# Interface mutations in a minibinder against a DinB-like protein

The surface covered by the binder consisted largely of loops on a DinB-like domain-containing protein from Bacteroidota. It included an N-terminal stretch bearing aromatic side chains and an arginine, further loops of mixed polarity, and a group of helical histidines. The binder was a helical miniprotein of 67 residues.

Target sequence: MKEVKPQSFVRWFDRQFDSNTGSEYFDEFLKLLEDFPAVLNQVLKSCPTEVSTRKMGDKWSVNENIGHLILLEDLWRIRFRDIMKGKPDMSTADLSNTATDQSSFNKMVVEELINDLVSEREKTIVMLQKLSEEDLLKTSMHPRLKQPMNIIDLMHFVAEHDLHHLHTIKSIIGTM

Starting binder sequence: MTEDDIIRIEEDKFFEAAKKKYPGLSEQELYELLMQLPKSELFEMYKEVFGTDDKESFKKLYNAIFI

Predicted complex (target, then binder):
């Protein structure tokens, strides 16, 4: 299965990740997270540079969407650590996305961005592979969703976020 | 009240106004329509709903909804 099917869109605050998903789903979500850079690379294999850097007005380009994923990986790792430490609330995101806007992702080629995403995701995969079954039971509150989430719930959230940006990227490419 | 709490309230208010502007759409259809609008048009809607032209506050709301 090479192509990721579009998911139905529900507003982020309406999505449910608070099932306290059981440990049997850990390997499934780990595989989704591990495979995502390759899935994205396959979608982008035919994308010309003039398309990947194109902004439509003030909206992000393909490259800026990829760059956002690269930058956000650190927040995901911080939040996984928050859960493992039993913090009542996970760390908050920068709602302004200042780092993405101040970055030069449109001066890079897609291959460089994919390589950076692979590198960042690998750090997260290594971190997750070290967790014990006891670690998988811990929870922390998502500050925006107001949902208590365990490790596997957050892995699911990250996979959904990946797919959201994949869908956005495919939409940009499709409007050529 | 946290910034995340404020954004949740603002998102709900923005979507209620959007439902009135584009009646007869499911929530998914409305979301997809709004996602396709130019940012400038969304900013005009923001100004009408909240009575402010604060671009930073609009940016945070836009990112919370669509990013």
């Amino acid at each position: 299965m090479k192509e990721v099917k579009p998911q139905s869109f529900v507003r982020w605050f309406d999505r449910q990740f608070d099932s306290n998903t059981g440990s049997e789903y850990f390997d499934e979500f780990l595989k989704l997270l591990e495979d995502f850079p390759a899935v994205l690379n396959q979608v982008l294999k035919s994308c010309p540079t003039e398309v990947s850097t194109r902004k439509m007005g003030d909206k992000w380009s393909v490259n800026e969407n990829i760059g956002h994923l690269i930058l956000l990986e650190d927040l995901w790792r911080i939040r996984f650590r928050d859960i493992m430490k039993g913090k009542p609330d996970m760390s908050t995101a920068d709602l302004s996305n200042t780092a993405t806007d101040q970055s030069s992702f449109n001066k890079m080629v897609v291959e460089e961005l994919i390589n950076d995403l692979v590198s960042e995701r690998e750090k997260t995969i290594v971190m997750l592979q070290k967790l014990s079954e006891e670690d998988l039971l811990k929870t922390s509150m998502h500050p925006r969703l107001k949902q208590p989430m365990n490790i596997i719930d957050l892995m699911h959230f990250v996979a959904e976020h990946d797919l959201h940006h994949l869908h956005t990227i495919k939409s940009i490419i499709g409007t050529m | 009240m946290t910034e995340d709490d404020i954004i949740r309230i603002e998102e709900d208010k923005f979507f209620e106004a959007a439902k009135k502007k584009y009646p007869g759409l499911s929530e998914q259809e409305l979301y997809e329509l709004l996602m396709q609008l130019p940012k400038s048009e969304l900013f005009e809607m923001y100004k009408e709903v909240f009575g402010t032209d604060d671009k930073e506050s609009f940016k945070k709301l836009y990112n919370a909804i669509f990013i």

All structures and effects on binding described here were estimates from a structure prediction model, presumably reasonable but never measured. Each mutation was made in the binder and compared with the working design, the best sequence up to that point.

## 1. p.Ala64Ser

With p.Ala64Ser, in helix 4, predicted binding was improved. Alanine had hydrogen-bonded to target Arg144 through its backbone alone. Serine kept that bond and added one from its hydroxyl, probably securing the arginine with little extra bulk. Binder Tyr31 and Glu32 also gained packing against target Val10 and Phe9, respectively. The mutation was carried forward.

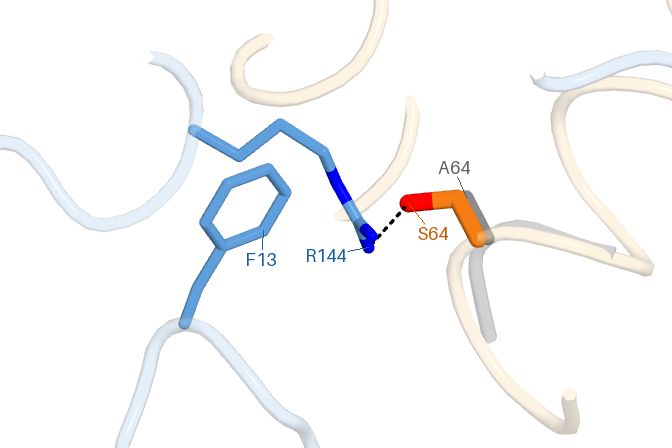
The p.Ala64Ser site, with the old side chain in gray, the new one in orange, and target Phe13 and Arg144 in blue. These views use one predicted model apiece and draw its polar contacts as dashes; the discussion ignores those that don't recur across predictions.

## 2. p.Tyr31Gln

The calculation strongly disfavored p.Tyr31Gln, in helix 2. Tyrosine had lain against target Phe9, Val10 and Arg11, whereas glutamine only grazed the latter two. Binder Glu11 also lost its bonds to target Arg11. A flexible amide apparently could not replace the broad ring covering this loop, and tyrosine was retained.

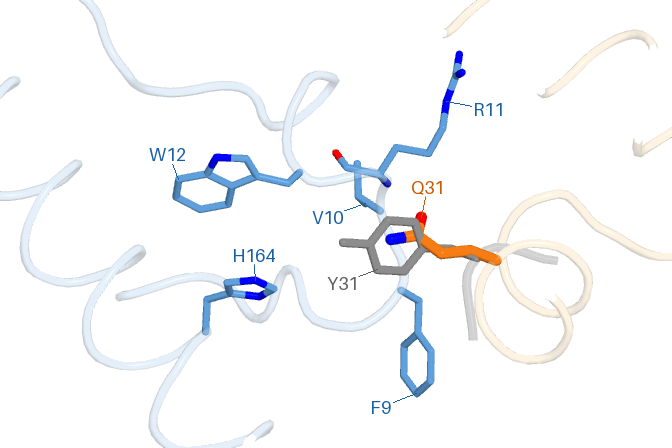
Mutation p.Tyr31Gln, shown with target Phe9, Val10 and Arg11.

## 3. p.Asp12Asn

Predicted binding was reduced by p.Asp12Asn, in helix 1. The aspartate's salt bridge to target Arg11 became a hydrogen bond, and neighboring binder Glu11 lost its own bridge to that arginine. Because asparagine is similar in size but neutral, charge probably contributed at this position. Aspartate stayed.

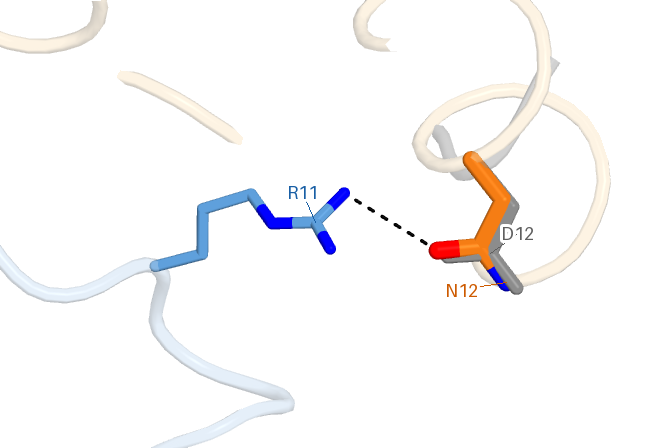
Mutation p.Asp12Asn beside target Arg11.

## 4. p.Glu11Val

Introducing p.Glu11Val into helix 1 greatly reduced predicted binding. Glutamate had formed a salt bridge and a backbone hydrogen bond with target Arg11 while resting against target Phe13. The mutant could not be placed reliably on the target, so its contacts were unknown, although loss of the acid was a plausible cause. It was discarded.

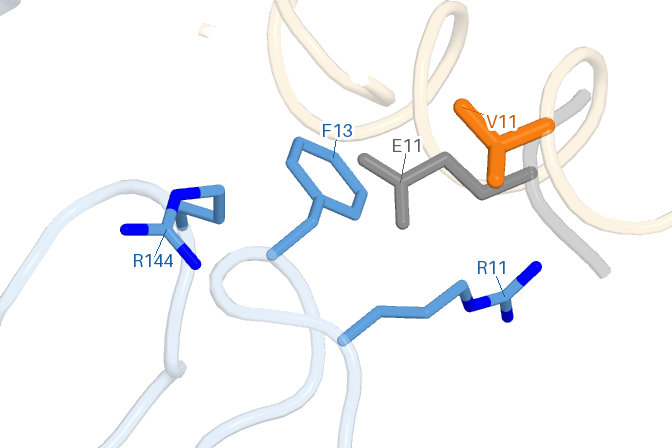
The p.Glu11Val site with target Arg11, Phe13 and Arg144.

## 5. p.Glu32Tyr

The helix 2 mutation p.Glu32Tyr was favored by the calculation. Both side chains touched target Phe9, but an aromatic ring presumably suited that nonpolar neighbor better than a carboxylate did. Nearby, binder Gln28 gained packing against target Val10, and binder Met35 against target Phe9. Tyr32 joined Ser64 in the working design.

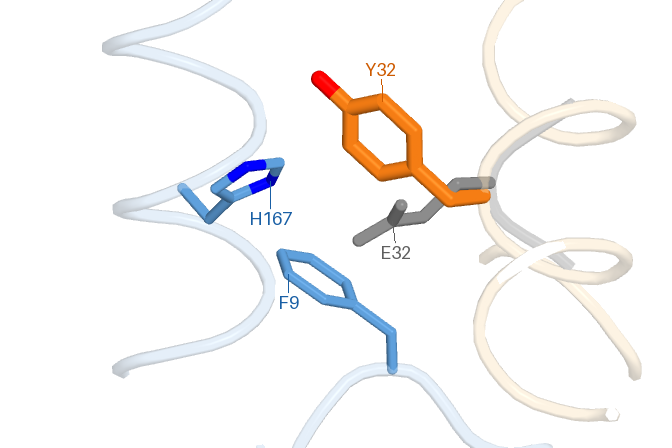
Mutation p.Glu32Tyr, shown with target Phe9 and His167.

## 6. p.Asp4Tyr

Predicted binding was improved by p.Asp4Tyr, early in helix 1. Aspartate had contacted target Pro143 and Arg144. Tyrosine preserved those contacts, reached target Thr92 and Leu95, and hydrogen-bonded to the backbone of target Ala93. The gain likely came from a ring and hydroxyl able to span two target loops. This mutant became the working design.

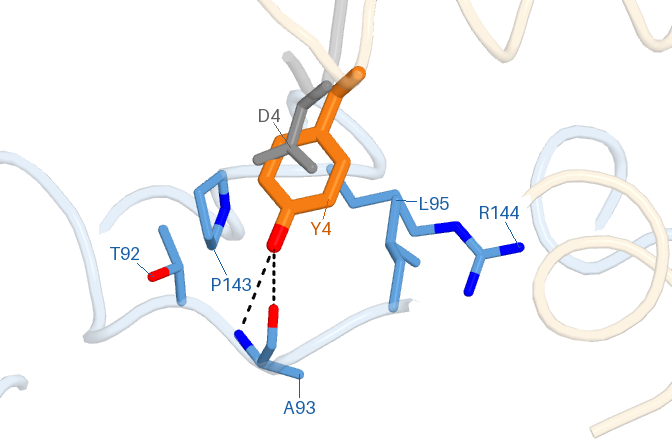
Mutation p.Asp4Tyr among target Thr92, Ala93, Leu95, Pro143 and Arg144.

## 7. p.Ile7Met

In helix 1, p.Ile7Met left predicted binding essentially unchanged. Methionine leaned on target Phe13 as isoleucine had, while binder Lys60 lost contact with target Leu95. Either hydrophobic side chain seemed adequate here, and the working design kept isoleucine.

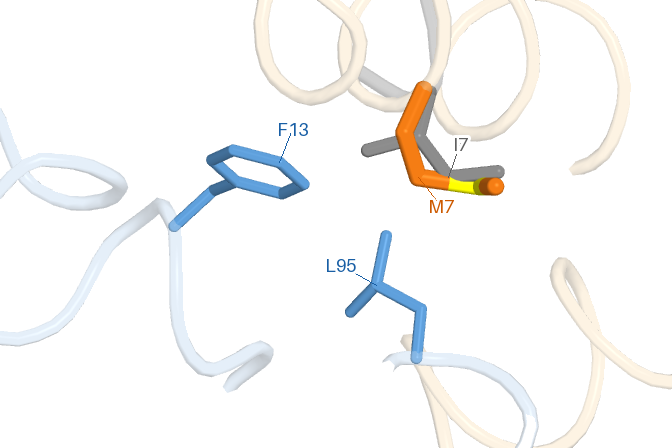
The p.Ile7Met site with target Phe13 and Leu95.

## 8. p.Glu11Thr

The p.Glu11Thr mutant was strongly disfavored by the calculation. In the working design, this glutamate now formed salt bridges with target Arg11 and Arg144 and contacted target Phe13. Threonine, short and neutral, merely brushed target Arg11, and binder Asp12 also lost its bridge to that residue. Both reach and charge appeared to matter, and glutamate remained.

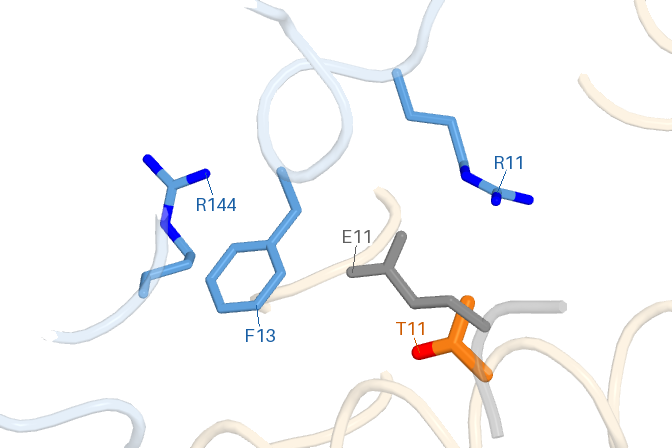
Mutation p.Glu11Thr, shown with target Arg11, Phe13 and Arg144.

## 9. p.Ile67Arg

At the binder's C-terminus, p.Ile67Arg sharply reduced predicted binding. Isoleucine had nestled against target Trp60 and His68. Arginine kept the tryptophan contact but lay against target His165 in place of His68, and binder Lys39 lost contacts with target Asp58 and Lys59. A long cation probably fitted among these rings less well than a compact hydrophobic group. The mutation was dropped.

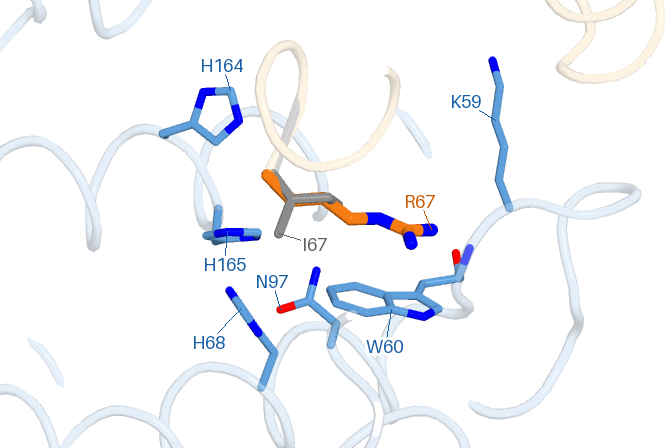
The p.Ile67Arg site with target Trp60, His68 and His165.

## 10. p.Leu37Asn

Predicted binding was greatly reduced by p.Leu37Asn, in the loop between helices 2 and 3. The backbone hydrogen bond to target Lys59 survived, so the residue's own contacts did not explain the result. Binder Tyr31 and Met35 lost packing on the target's N-terminal loop, suggesting that leucine helped position helix 2. Leucine was kept.

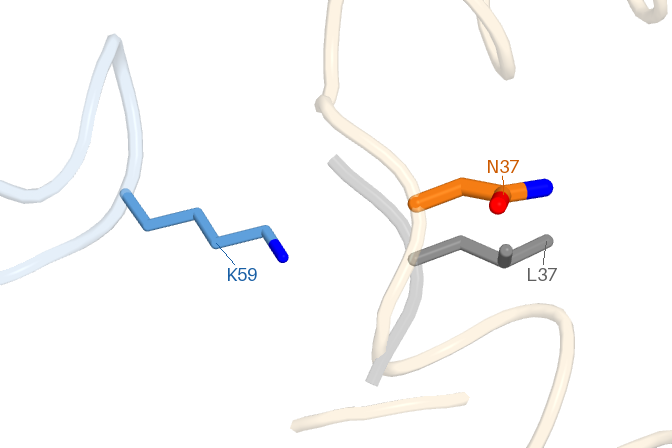
Mutation p.Leu37Asn beside target Lys59.

## 11. p.Asp12Glu

The calculation heavily disfavored p.Asp12Glu. The salt bridge to target Arg11 persisted, but the longer side chain brought its negative charge near target Asp14, and binder Glu11 lost its bridge to target Arg11. Together with the asparagine mutant, this suggested a need for both negative charge and short reach. Aspartate was retained.

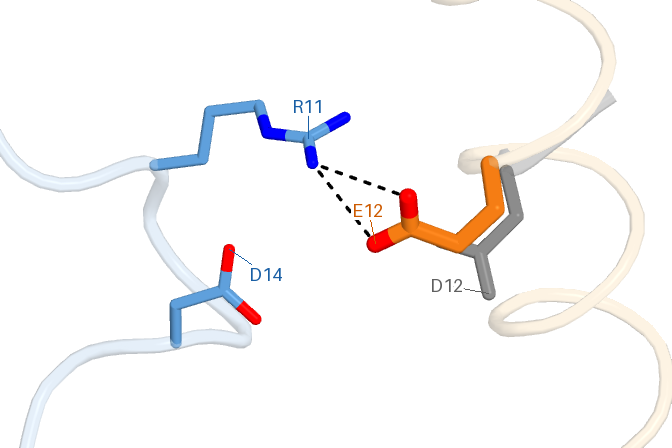
Mutation p.Asp12Glu, shown with target Arg11 and Asp14.

## 12. p.Phe15Leu

With p.Phe15Leu, in helix 1, predicted binding was much reduced. Leucine still touched target Arg11, as phenylalanine had. However, binder Tyr31 lost its packing on target Val10 and Arg11, and binder Gln28 its hydrogen bond to the backbone of target Ser8. The phenyl ring may have braced helix 2 against this loop, and it stayed in the working design.

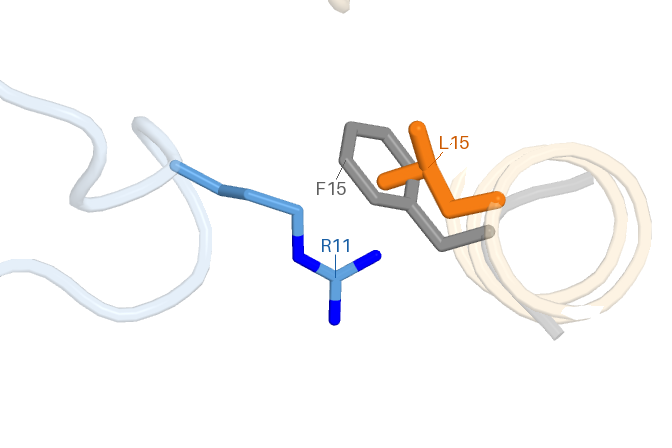
The p.Phe15Leu site with target Arg11.

## 13. p.Glu11Tyr

Mutation p.Glu11Tyr was strongly disfavored by the calculation. Tyrosine lay against target Arg11, Phe13 and Asp14 and hydrogen-bonded to the charged pair. Yet the glutamate's salt bridges to target Arg11 and Arg144 were gone, as was the bridge from binder Asp12. As with valine and threonine, a neutral residue apparently could not stand in for the acid. The mutant was set aside.

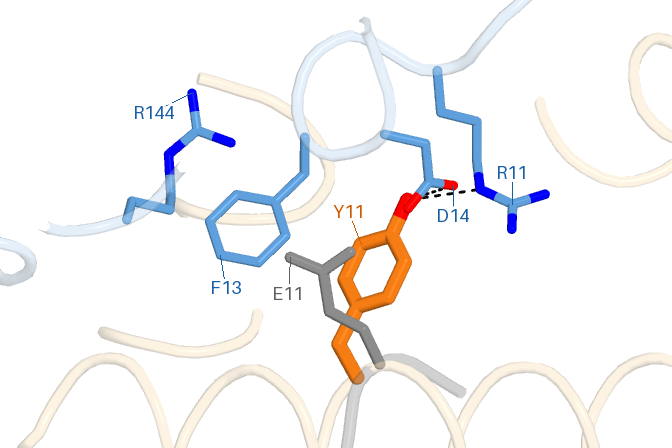
Mutation p.Glu11Tyr among target Arg11, Phe13, Asp14 and Arg144.

## 14. p.Ser64Trp

A large reduction in predicted binding followed p.Ser64Trp. Tryptophan pressed against target Leu95 and Arg144 and kept the backbone bond to the arginine, but the hydroxyl's hydrogen bond was lost. Binder Ile7 and Glu11 also lost contact with target Phe13, perhaps because the bulky indole displaced the neighboring interface. Serine was retained.

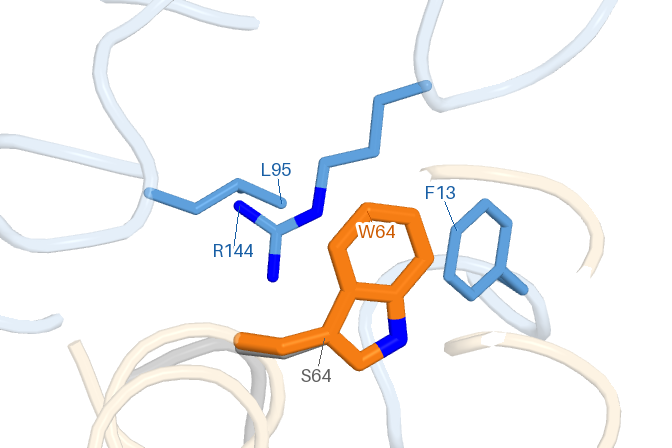
The p.Ser64Trp site with target Phe13, Leu95 and Arg144.

## 15. p.Phe15Tyr

Predicted binding was sharply reduced by p.Phe15Tyr. The ring still met target Arg11, but binder Gln28 and Tyr31 lost the same loop contacts as in the leucine mutant. The direct contact offered no explanation, though the position may have required the exact shape of phenylalanine. The working design was left as it was.

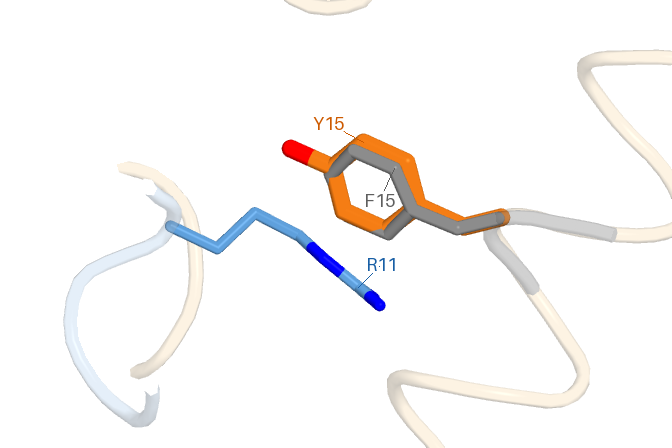
Mutation p.Phe15Tyr beside target Arg11.

## Final design and predicted preferences of the target

The best design carried p.Asp4Tyr + p.Glu32Tyr + p.Ala64Ser. Its predicted binding was greatly improved over the start, and its interface was modelled with confidence.

Final binder sequence: MTEYDIIRIEEDKFFEAAKKKYPGLSEQELYYLLMQLPKSELFEMYKEVFGTDDKESFKKLYNSIFI

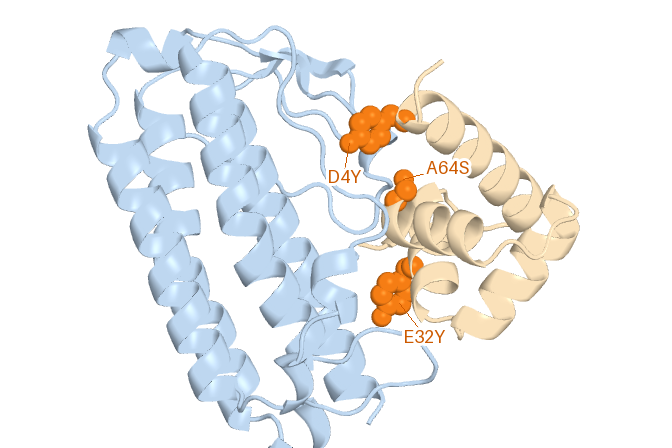
The whole final complex, with the target in pale blue, the binder in pale orange, and side chains that differ from the start as orange spheres.

The predictions favored a binder that met the target's arginines with well-placed acids: glutamate at binder position 11 for target Arg11 and Arg144, and the shorter aspartate at binder position 12 for target Arg11. They also favored aromatic cover of the target's N-terminal loop by binder Phe15, Tyr31 and Tyr32. Around target Arg144, the preferred binder residues were a loop-spanning Tyr4 and a small, hydrogen-bonding Ser64. Aliphatic side chains suited binder positions 37 and 67, while position 7 accepted isoleucine or methionine.

By the same calculations, the binder substitutions to avoid were neutral residues at 11 or 12, a longer acid at 12, glutamine at 31, asparagine at 37, great bulk at 64 and arginine at 67. Even conservative replacements of binder Phe15 were disfavored, preserving the local contact while others nearby were lost.